# Shaping a nanobody against a dTTP/UTP pyrophosphatase

The target, a dTTP/UTP pyrophosphatase from a Spirochaetales bacterium: MHTSFCTICYAFATMRAMDTVVLASSSPRRQELLKQMGIPFIVCAEEIDESWDGSGDILEFACRLAKKKIDSVLTKHLVRGSRWFIGADTLVLCGKRILGKPKNREEAESFLKFLAGKSHRVITGVALYDRHTDRYDYTSETAWVRFAPLEEEEIQWYLNTGEWQGVAGGYRIQQRAACFVESLRGNYSTVMGLPIRSIYVILKRNNYPFFG

The starting binder, a nanobody of 125 residues: DVQLVESGGGLVQPGGSLRLSCAASGRTFSIYAYGWFRQAPGKAREFVVAIHNDIVLLDAVSLEGRFTISRDNAKNTVYLQINSLRPEDTAVYYCASPSNPGYLNPREQSTYDYWGQGTLVTVSS

Structure prediction before any mutation:
């Protein structure tokens, strides 16, 4: 009885002590993951140019895109009173090919056929901006996903769900595409687009008040 | 029973000012977010500004410095001060709030569970 009441009171106090974070992403997946962490947040996102700029390390590119998402919010002065900003970007790499967000059903189909029976990397870059110090911090995480061989009717079934829209690689691991995954090395949350362990670590090392 | 009641609308001349109020009842006012939306005649309802704790999120129109949101926790009221009114500001203004105290996606209307009935602002030349 004492333990139950103390646990409940502690949990409420901890939630109320956490600062609200600006999430510079409209991704429902990233919102769900922040909710899972119990971090209060407000969404403020602007479109950015996500095109590959030609060179450099892919992990650094993902982090640069994550920063760009934060900068688009700051440059347009869309949010006042906030201290903490999180941006994230997720890339799907199979072989040497980067699979962005499919433009249409045909491209989504080609992505699924390309991924079928293979392992691919899902890379999520994260940027954290602390407005009080005017400093950015970065982290990135990679997950390896192996798809089963896929029959034509499985591919069409998935495409008919519409779940391929708006996501790198043309699939959402957290929904029906889970049926295609034979194995995962790394963190599930990295594939969903917000690596929970990495977010926890980057916030802690920047003195985000998790515990009050 | 959560209720949001807007007031303070009216007819004003261009360049004038209005202060809209949104009185909230049926909840612990201070822990929730509140947003203002507006709907001009013949147009879709659009986001204007939102507040959660001390954080204010603005639409592009609000960036001109003409719209200021604030809250008074003692009165359970959110305010929208509109200055330098223009004819294009003519609209019904709605106050809205989500049922979840920790999270807000301010531009996504479906995340707001409670809506007021609106207050009409008319700016005429």
């Amino acid at each position: 009885m004492h333990t139950s009441f103390c646990t409940i009171c502690y949990a409420f106090a901890t939630m109320r002590a956490m600062d609200t974070v600006v999430l510079a992403s409209s991704s429902p997946r990233r919102q769900e993951l922040l909710k899972q962490m119990g971090i209060p947040f407000i969404v403020c996102a602007e479109e950015i140019d996500e095109s590959w700029d030609g060179s450099g390390d892919i992990l650094e590119f993902a982090c640069r895109l994550a920063k760009k998402k934060i900068d688009s919010v700051l440059t347009k002065h869309l949010v006042r009173g906030s201290r903490w900003f999180i941006g994230a970007d997720t890339l799907v790499l199979c072989g040497k090919r980067i699979l962005g967000k499919p433009k249409n059903r045909e491209e989504a189909e080609s992505f699924l056929k390309f991924l079928a029976g293979k392992s691919h990397r899902v890379i999520t870059g994260v940027a954290l901006y602390d407005r009080h110090t005017d400093r950015y911090d970065y982290t990135s995480e990679t997950a390896w996903v192996r798809f089963a061989p896929l029959e034509e009717e499985e591919i069409q079934w998935y495409l008919n769900t519409g779940e391929w829209q708006g996501v790198a690689g043309g699939y959402r691991i957290q929904q029906r595409a889970a049926c295609f995954v034979e194995s995962l090395r790394g963190n599930y949350s990295t594939v969903m687009g917000l690596p929970i362990r990495s977010i926890y670590v980057i916030l802690k090392r920047n003195n985000y008040p998790f515990f009050g | 029973d959560v209720q949001l009641v807007e007031s303070g609308g009216g007819l004003v001349q261009p360049g004038g000012s209005l202060r809209l109020s949104c009185a909230a009842s049926g909840r612990t006012f201070s822990i929730y977010a509140y947003g203002w939306f507006r709907q001009a005649p013949g147009k879709a309802r659009e986001f204007v500004v939102a507040i959660h704790n001390d954080i204010v999120l603005l639409d592009a129109v609000s960036l001109e410095g003409r719209f200021t949101i604030s809250r008074d926790n003692a009165k359970n009221t959110v305010y929208l001060q509109i200055n330098s009114l223009r004819p294009e500001d003519t609209a019904v203004y709605y106050c809205a709030s989500p049922s979840n105290p920790g999270y807000l996606n301010p531009r996504e209307q479906s995340t707001y569970d409670y809506w007021g009935q609106g207050t009409l602002v008319t700016v005429s030349s």

The site centres on a target strand running from Phe41 to Val43, with a helix bearing Lys35 nearby and loops that supply Thr20, Cys44 and the stretch from His77 to Ser82. The binder's CDR3 loop hydrogen bonds to the strand, backbone to backbone, while its CDR2 loop does the same with target Leu78 and Arg80. Residues are numbered sequentially along each chain, without an antibody numbering scheme.

All structures and binding effects described here are predicted by computation, and none has been measured. Each variant carries one mutation and is compared with the incumbent, the best design up to that point.

## CDR3 beside Lys35 and CDR2 beside Thr20

The first mutation is Tyr103 to Arg, in CDR3, where the tyrosine lies against target Lys35, Pro40 and Phe41. Interaction with the target is predicted to be strongly disfavoured. The variant has no reliable pose, so its contacts cannot be read. Plausibly, a flexible cation is a poor substitute for a flat ring on a largely nonpolar patch bordered by a lysine.

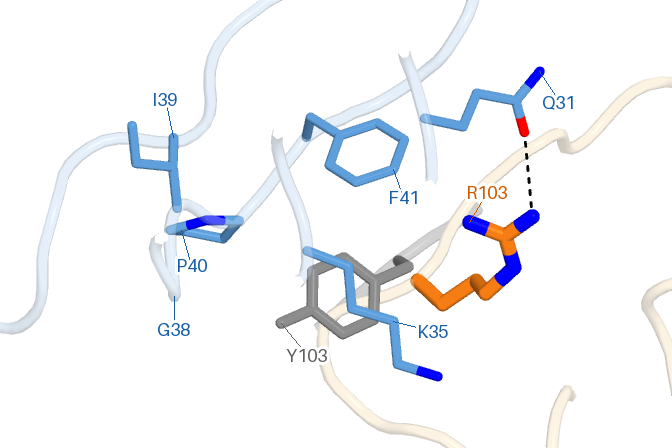
Binder Tyr103 to Arg near target Lys35, Pro40 and Phe41, with the old side chain in gray, the new one in orange and target residues in blue. These views use one predicted model apiece and draw its polar contacts as dashes; a bond that most other predictions lack is treated as absent in the text.

In CDR2, Asn53 hydrogen bonds to target Thr20. The variant that changes Asn53 to Arg is predicted to perform better than the incumbent. The arginine only grazes Thr20, so the hydrogen bond appears dispensable, but these contacts do not explain the gain. Arg53 is carried forward.

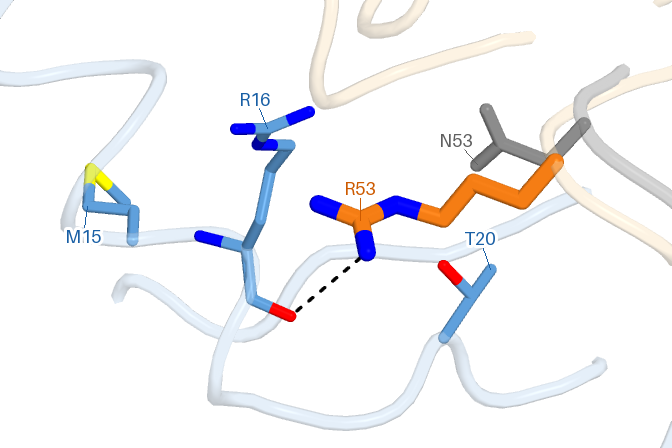
Binder Asn53 to Arg, with target Met15, Arg16 and Thr20.

Two positions along, the next mutation is Ile55 to Tyr. The isoleucine nestles against target Thr20, Ile42 and Ser82. Engagement with the target likely fades sharply. The tyrosine keeps these partners and also reaches Gly81, so a longer contact list need not mean a better design. The space probably suits a compact branched side chain better than a long, rigid ring. Ile55 stays.

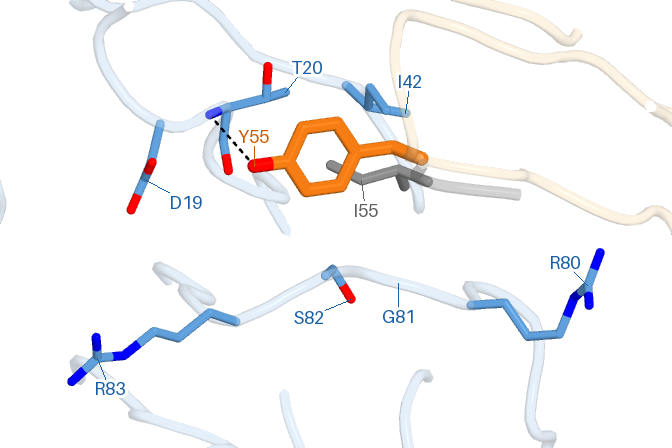
Binder Ile55 to Tyr, with target Thr20, Ile42, Gly81 and Ser82.

Changing Tyr103 to Gly removes the side chain that, in the incumbent, rests on target Lys35 and Phe41. The variant's affinity is estimated to be lower than the incumbent's. Glycine makes only glancing contact with Phe41, and neighbouring binder Leu104 loses its packing on target Ile42. The ring seems both to cover target surface and to help seat the loop around it.

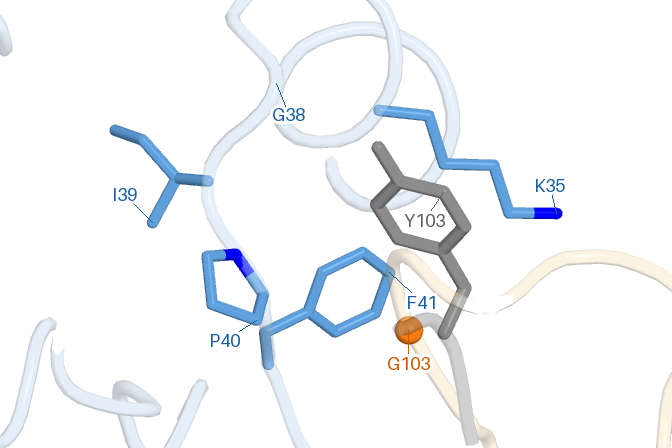
Binder Tyr103 to Gly, with target Lys35, Pro40 and Phe41.

## The loops around Leu78 and Glu46

Leu58, in CDR2, forms a backbone hydrogen bond with target Leu78 and leans its side chain on Arg80. The binder bearing Leu58 to Phe is expected to engage the target about as tightly as the incumbent does. Phenylalanine preserves both interactions, although binder framework residue Leu63 slips off Leu78. Either hydrophobic side chain can apparently lie along the aliphatic stem of Arg80. With no clear gain, the leucine is retained.

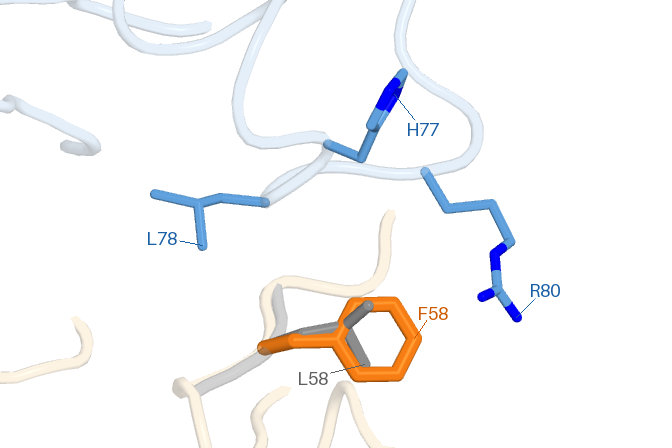
Binder Leu58 to Phe, with target His77, Leu78 and Arg80.

The next variant changes Arg107 to Trp, in CDR3, where the arginine only brushes target Cys44, Glu46 and Leu78. Under this mutation, interaction with the target is predicted to be disfavoured. The tryptophan packs against Cys44, Ala45, Glu46 and His77 and hydrogen bonds to Glu46, while binder Asn105 gains a hydrogen bond to the Ala45 backbone.

However, the whole pose shifts. Binder His52 leaves target Thr20, Tyr103 leaves Lys35, and Gly102 loses its backbone bond to Phe41. Accommodating the large ring probably costs more elsewhere than it earns locally.

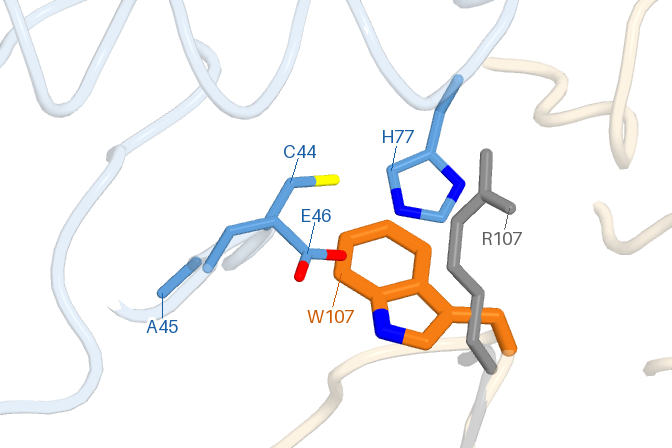
Binder Arg107 to Trp, with the old binder laid onto the new pose and target Cys44, Ala45, Glu46 and His77 drawn.

Changing Leu58 to Gly strips away the side chain that lies on target Arg80, at a residue whose backbone bonds to Leu78. This variant is predicted to perform far worse than the incumbent. The backbone bond survives, but the packing on Arg80 disappears and binder Leu63 again loses Leu78. Since the phenylalanine variant loses that Leu63 contact without evident harm, the likelier causes are the missing bulk at position 58 and the added flexibility of glycine.

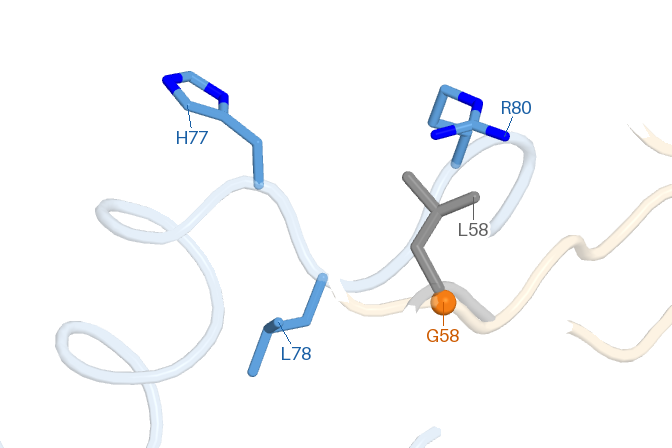
Binder Leu58 to Gly, with target His77, Leu78 and Arg80.

Back in CDR3, Tyr103 to Lys replaces the ring that contacts target Lys35 and Phe41. Engagement with the target likely weakens a great deal. The new lysine touches Phe41 but no longer Lys35, and the disturbance spreads: binder Gly102 loses its backbone bond to Phe41, His52 loses Thr20, and Leu63 loses Leu78. As with arginine, loss of the ring may be compounded by a positive charge near target Lys35.

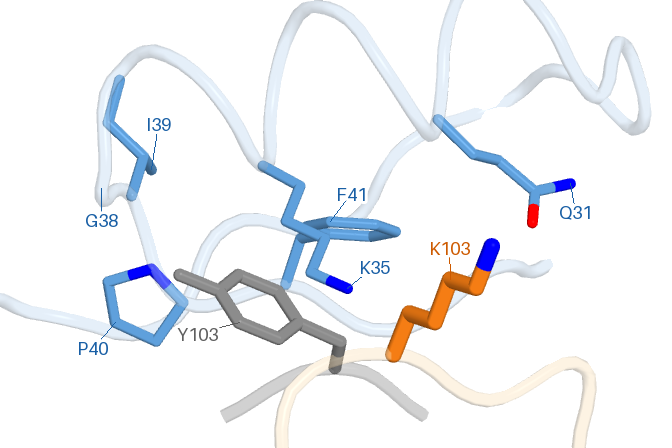
Binder Tyr103 to Lys, with target Lys35, Pro40 and Phe41.

Arg107 to Ile puts a short, branched hydrocarbon where the arginine lightly touches target Cys44, Glu46 and Leu78. The estimated affinity is far below that of the incumbent. Isoleucine just reaches Cys44, and although binder Ala60 picks up target His77, binder His52, Leu63 and Gly102 lose the same contacts as in the Lys103 variant.

Both replacements at position 107 remove a positive charge near target Glu46. The arginine may therefore supply an electrostatic attraction that its sparse contacts understate, and it remains in place.

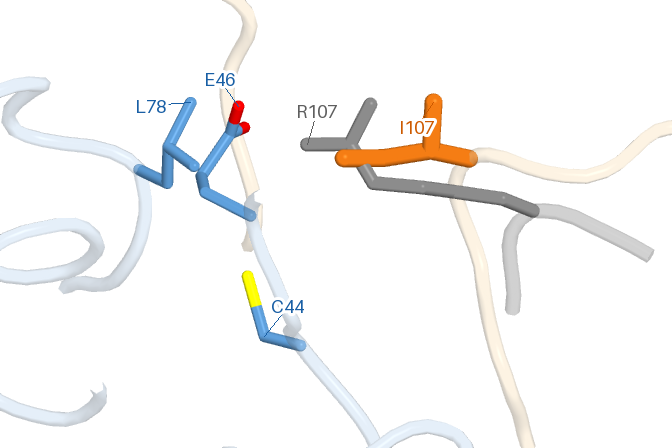
Binder Arg107 to Ile, with target Cys44, Glu46 and Leu78.

## The surface around Ile42 and Cys44

Pro106, in CDR3, sits on target Ile42. The binder bearing Pro106 to Leu is predicted to engage the target much more tightly than the incumbent does. Leucine also packs on Ile42, and the visible changes lie elsewhere: binder Tyr103 gains target Met15 and Pro40, while His52 lets go of Thr20.

Proline restricts the backbone, so replacing it may let CDR3 settle more fully against the target while keeping a hydrophobic group on Ile42. This variant, carrying Arg53 and Leu106, becomes the incumbent.

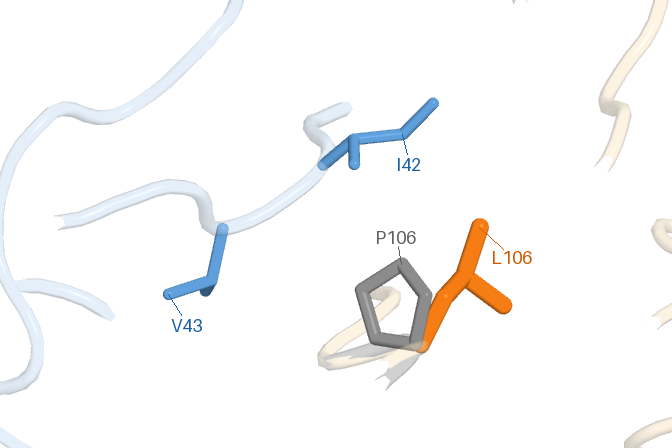
Binder Pro106 to Leu, with target Ile42 and Val43.

The following mutation is Leu104 to Ile. This CDR3 leucine makes backbone hydrogen bonds with target Phe41 and Val43, and its side chain covers Ile42. Interaction with the target is computed to be heavily disfavoured, and no trustworthy pose emerges. The two residues are isomers, but isoleucine branches immediately next to the backbone, which could crowd a close pairing with the strand. Without a dependable structure, that remains a conjecture.

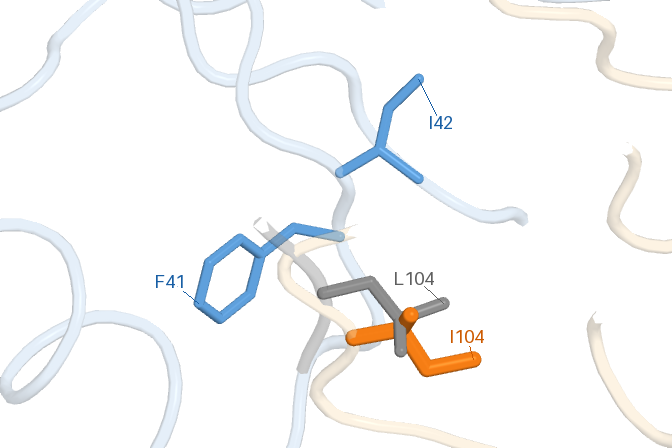
Binder Leu104 to Ile, with target Phe41 and Ile42.

In CDR2, Leu57 to Phe enlarges a side chain that rests against target Cys44. The variant is predicted to perform much worse than the incumbent. Phenylalanine keeps Cys44 and adds Val79, while binder Leu63 comes away from target Leu78. These changes do not clearly account for so large a drop, though the ring may fit awkwardly between the target's loops. The exchange tolerated at position 58 does not transfer to its neighbour.

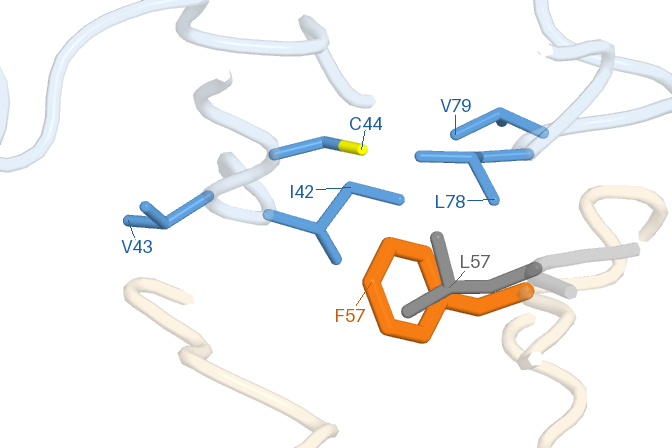
Binder Leu57 to Phe, with target Cys44, Leu78 and Val79.

## The Phe41 patch and the space by Ser82

Tyr103 to Arg is now made in the design carrying Arg53 and Leu106, where the tyrosine contacts target Met15, Lys35, Pro40 and Phe41. Engagement with the target likely falls steeply. The arginine finds no stable partner, and the pose moves.

Binder Glu64, Leu104 and Arg107 make new contacts with target Leu78, Phe41 and His77, respectively, but Leu58 loses Arg80, Leu63 loses Leu78, and Pro101 loses Phe12. The tyrosine appears to anchor the binder's orientation in this background too.

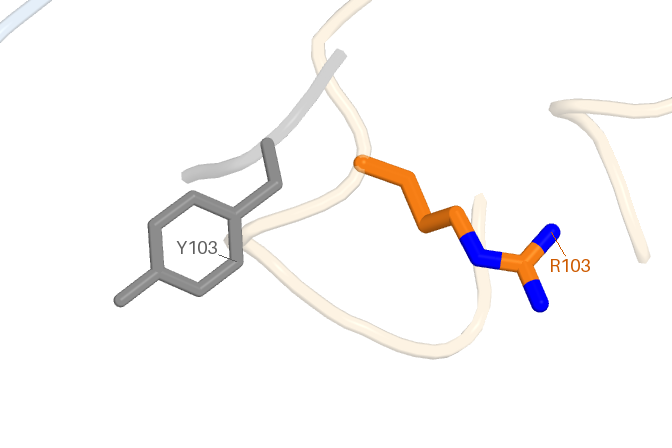
Binder Tyr103 to Arg, with the old binder laid onto the new pose and no target residue near enough to be drawn.

Tyr103 to Gln sets a neutral polar side chain where the ring meets target Met15, Lys35, Pro40 and Phe41. Affinity is estimated to be much lower than the incumbent's. Glutamine holds Lys35 and Phe41 and hydrogen bonds to the backbone of target Ile39, but it gives up Met15 and Pro40. Binder His52 and Ile55 also lose Ile42, and Leu58 loses its packing on Leu78.

Charge alone therefore cannot explain the pattern at position 103. Every replacement lacks the broad aromatic face, and the milder penalty for glycine, in an earlier background, suggests that a long polar chain here can cost more than an empty space.

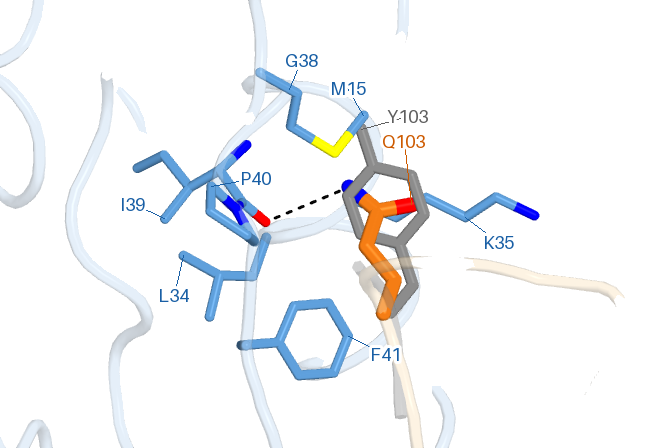
Binder Tyr103 to Gln, with target Met15, Lys35, Ile39, Pro40 and Phe41.

Ile55 to Tyr is also made in this incumbent, whose isoleucine still touches target Thr20, Ile42 and Ser82. The resulting binder is predicted to engage the target far less tightly. This time its pose is too uncertain to interpret, but the outcome agrees with the earlier inference that room at position 55 is limited.

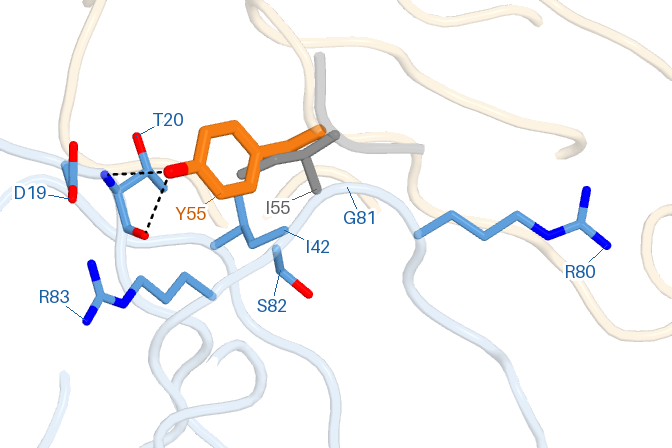
Binder Ile55 to Tyr, with target Thr20, Ile42 and Ser82.

## The assembled interface

The best design overall combines Asn53 to Arg with Pro106 to Leu: DVQLVESGGGLVQPGGSLRLSCAASGRTFSIYAYGWFRQAPGKAREFVVAIHRDIVLLDAVSLEGRFTISRDNAKNTVYLQINSLRPEDTAVYYCASPSNPGYLNLREQSTYDYWGQGTLVTVSS

It is predicted to bind far better than the starting nanobody, and its interface is modelled with confidence. Binder Arg107 forms a salt bridge with target Glu46, consistent with the electrostatic role inferred above. Binder Arg53 packs against target Arg16 despite their like charges, so the reason for its benefit remains unclear.

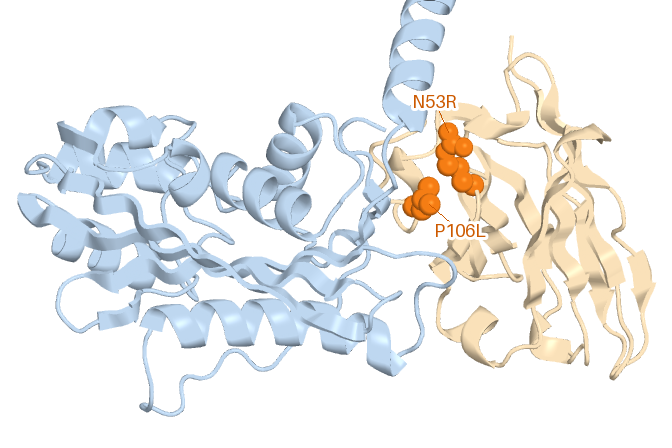
The final complex, with the target in pale blue, the binder in pale orange and the side chains that differ from the start as orange spheres.

The predictions favour a binder that pairs its backbone with the target in two places: Gly102 and Leu104 along the strand from Phe41 to Val43, and Val56 and Leu58 along the loop from Leu78 to Arg80. Around these bonds they favour an aromatic tyrosine at binder position 103, leucines at 104 and 106 over target Ile42, and compact aliphatic residues at 55 and 57. Position 58 appears to need hydrophobic bulk, from either leucine or phenylalanine. Arginine is preferred at 107, facing target Glu46, and over asparagine at 53.

The same predictions argue against glycine or long polar chains at 103, glycine at 58, isoleucine at 104, the aromatic rings tried at 55 and 57, and hydrophobic replacements at 107. On this target, they favour side chains that fit the existing backbone pairing over larger ones that merely touch more surface.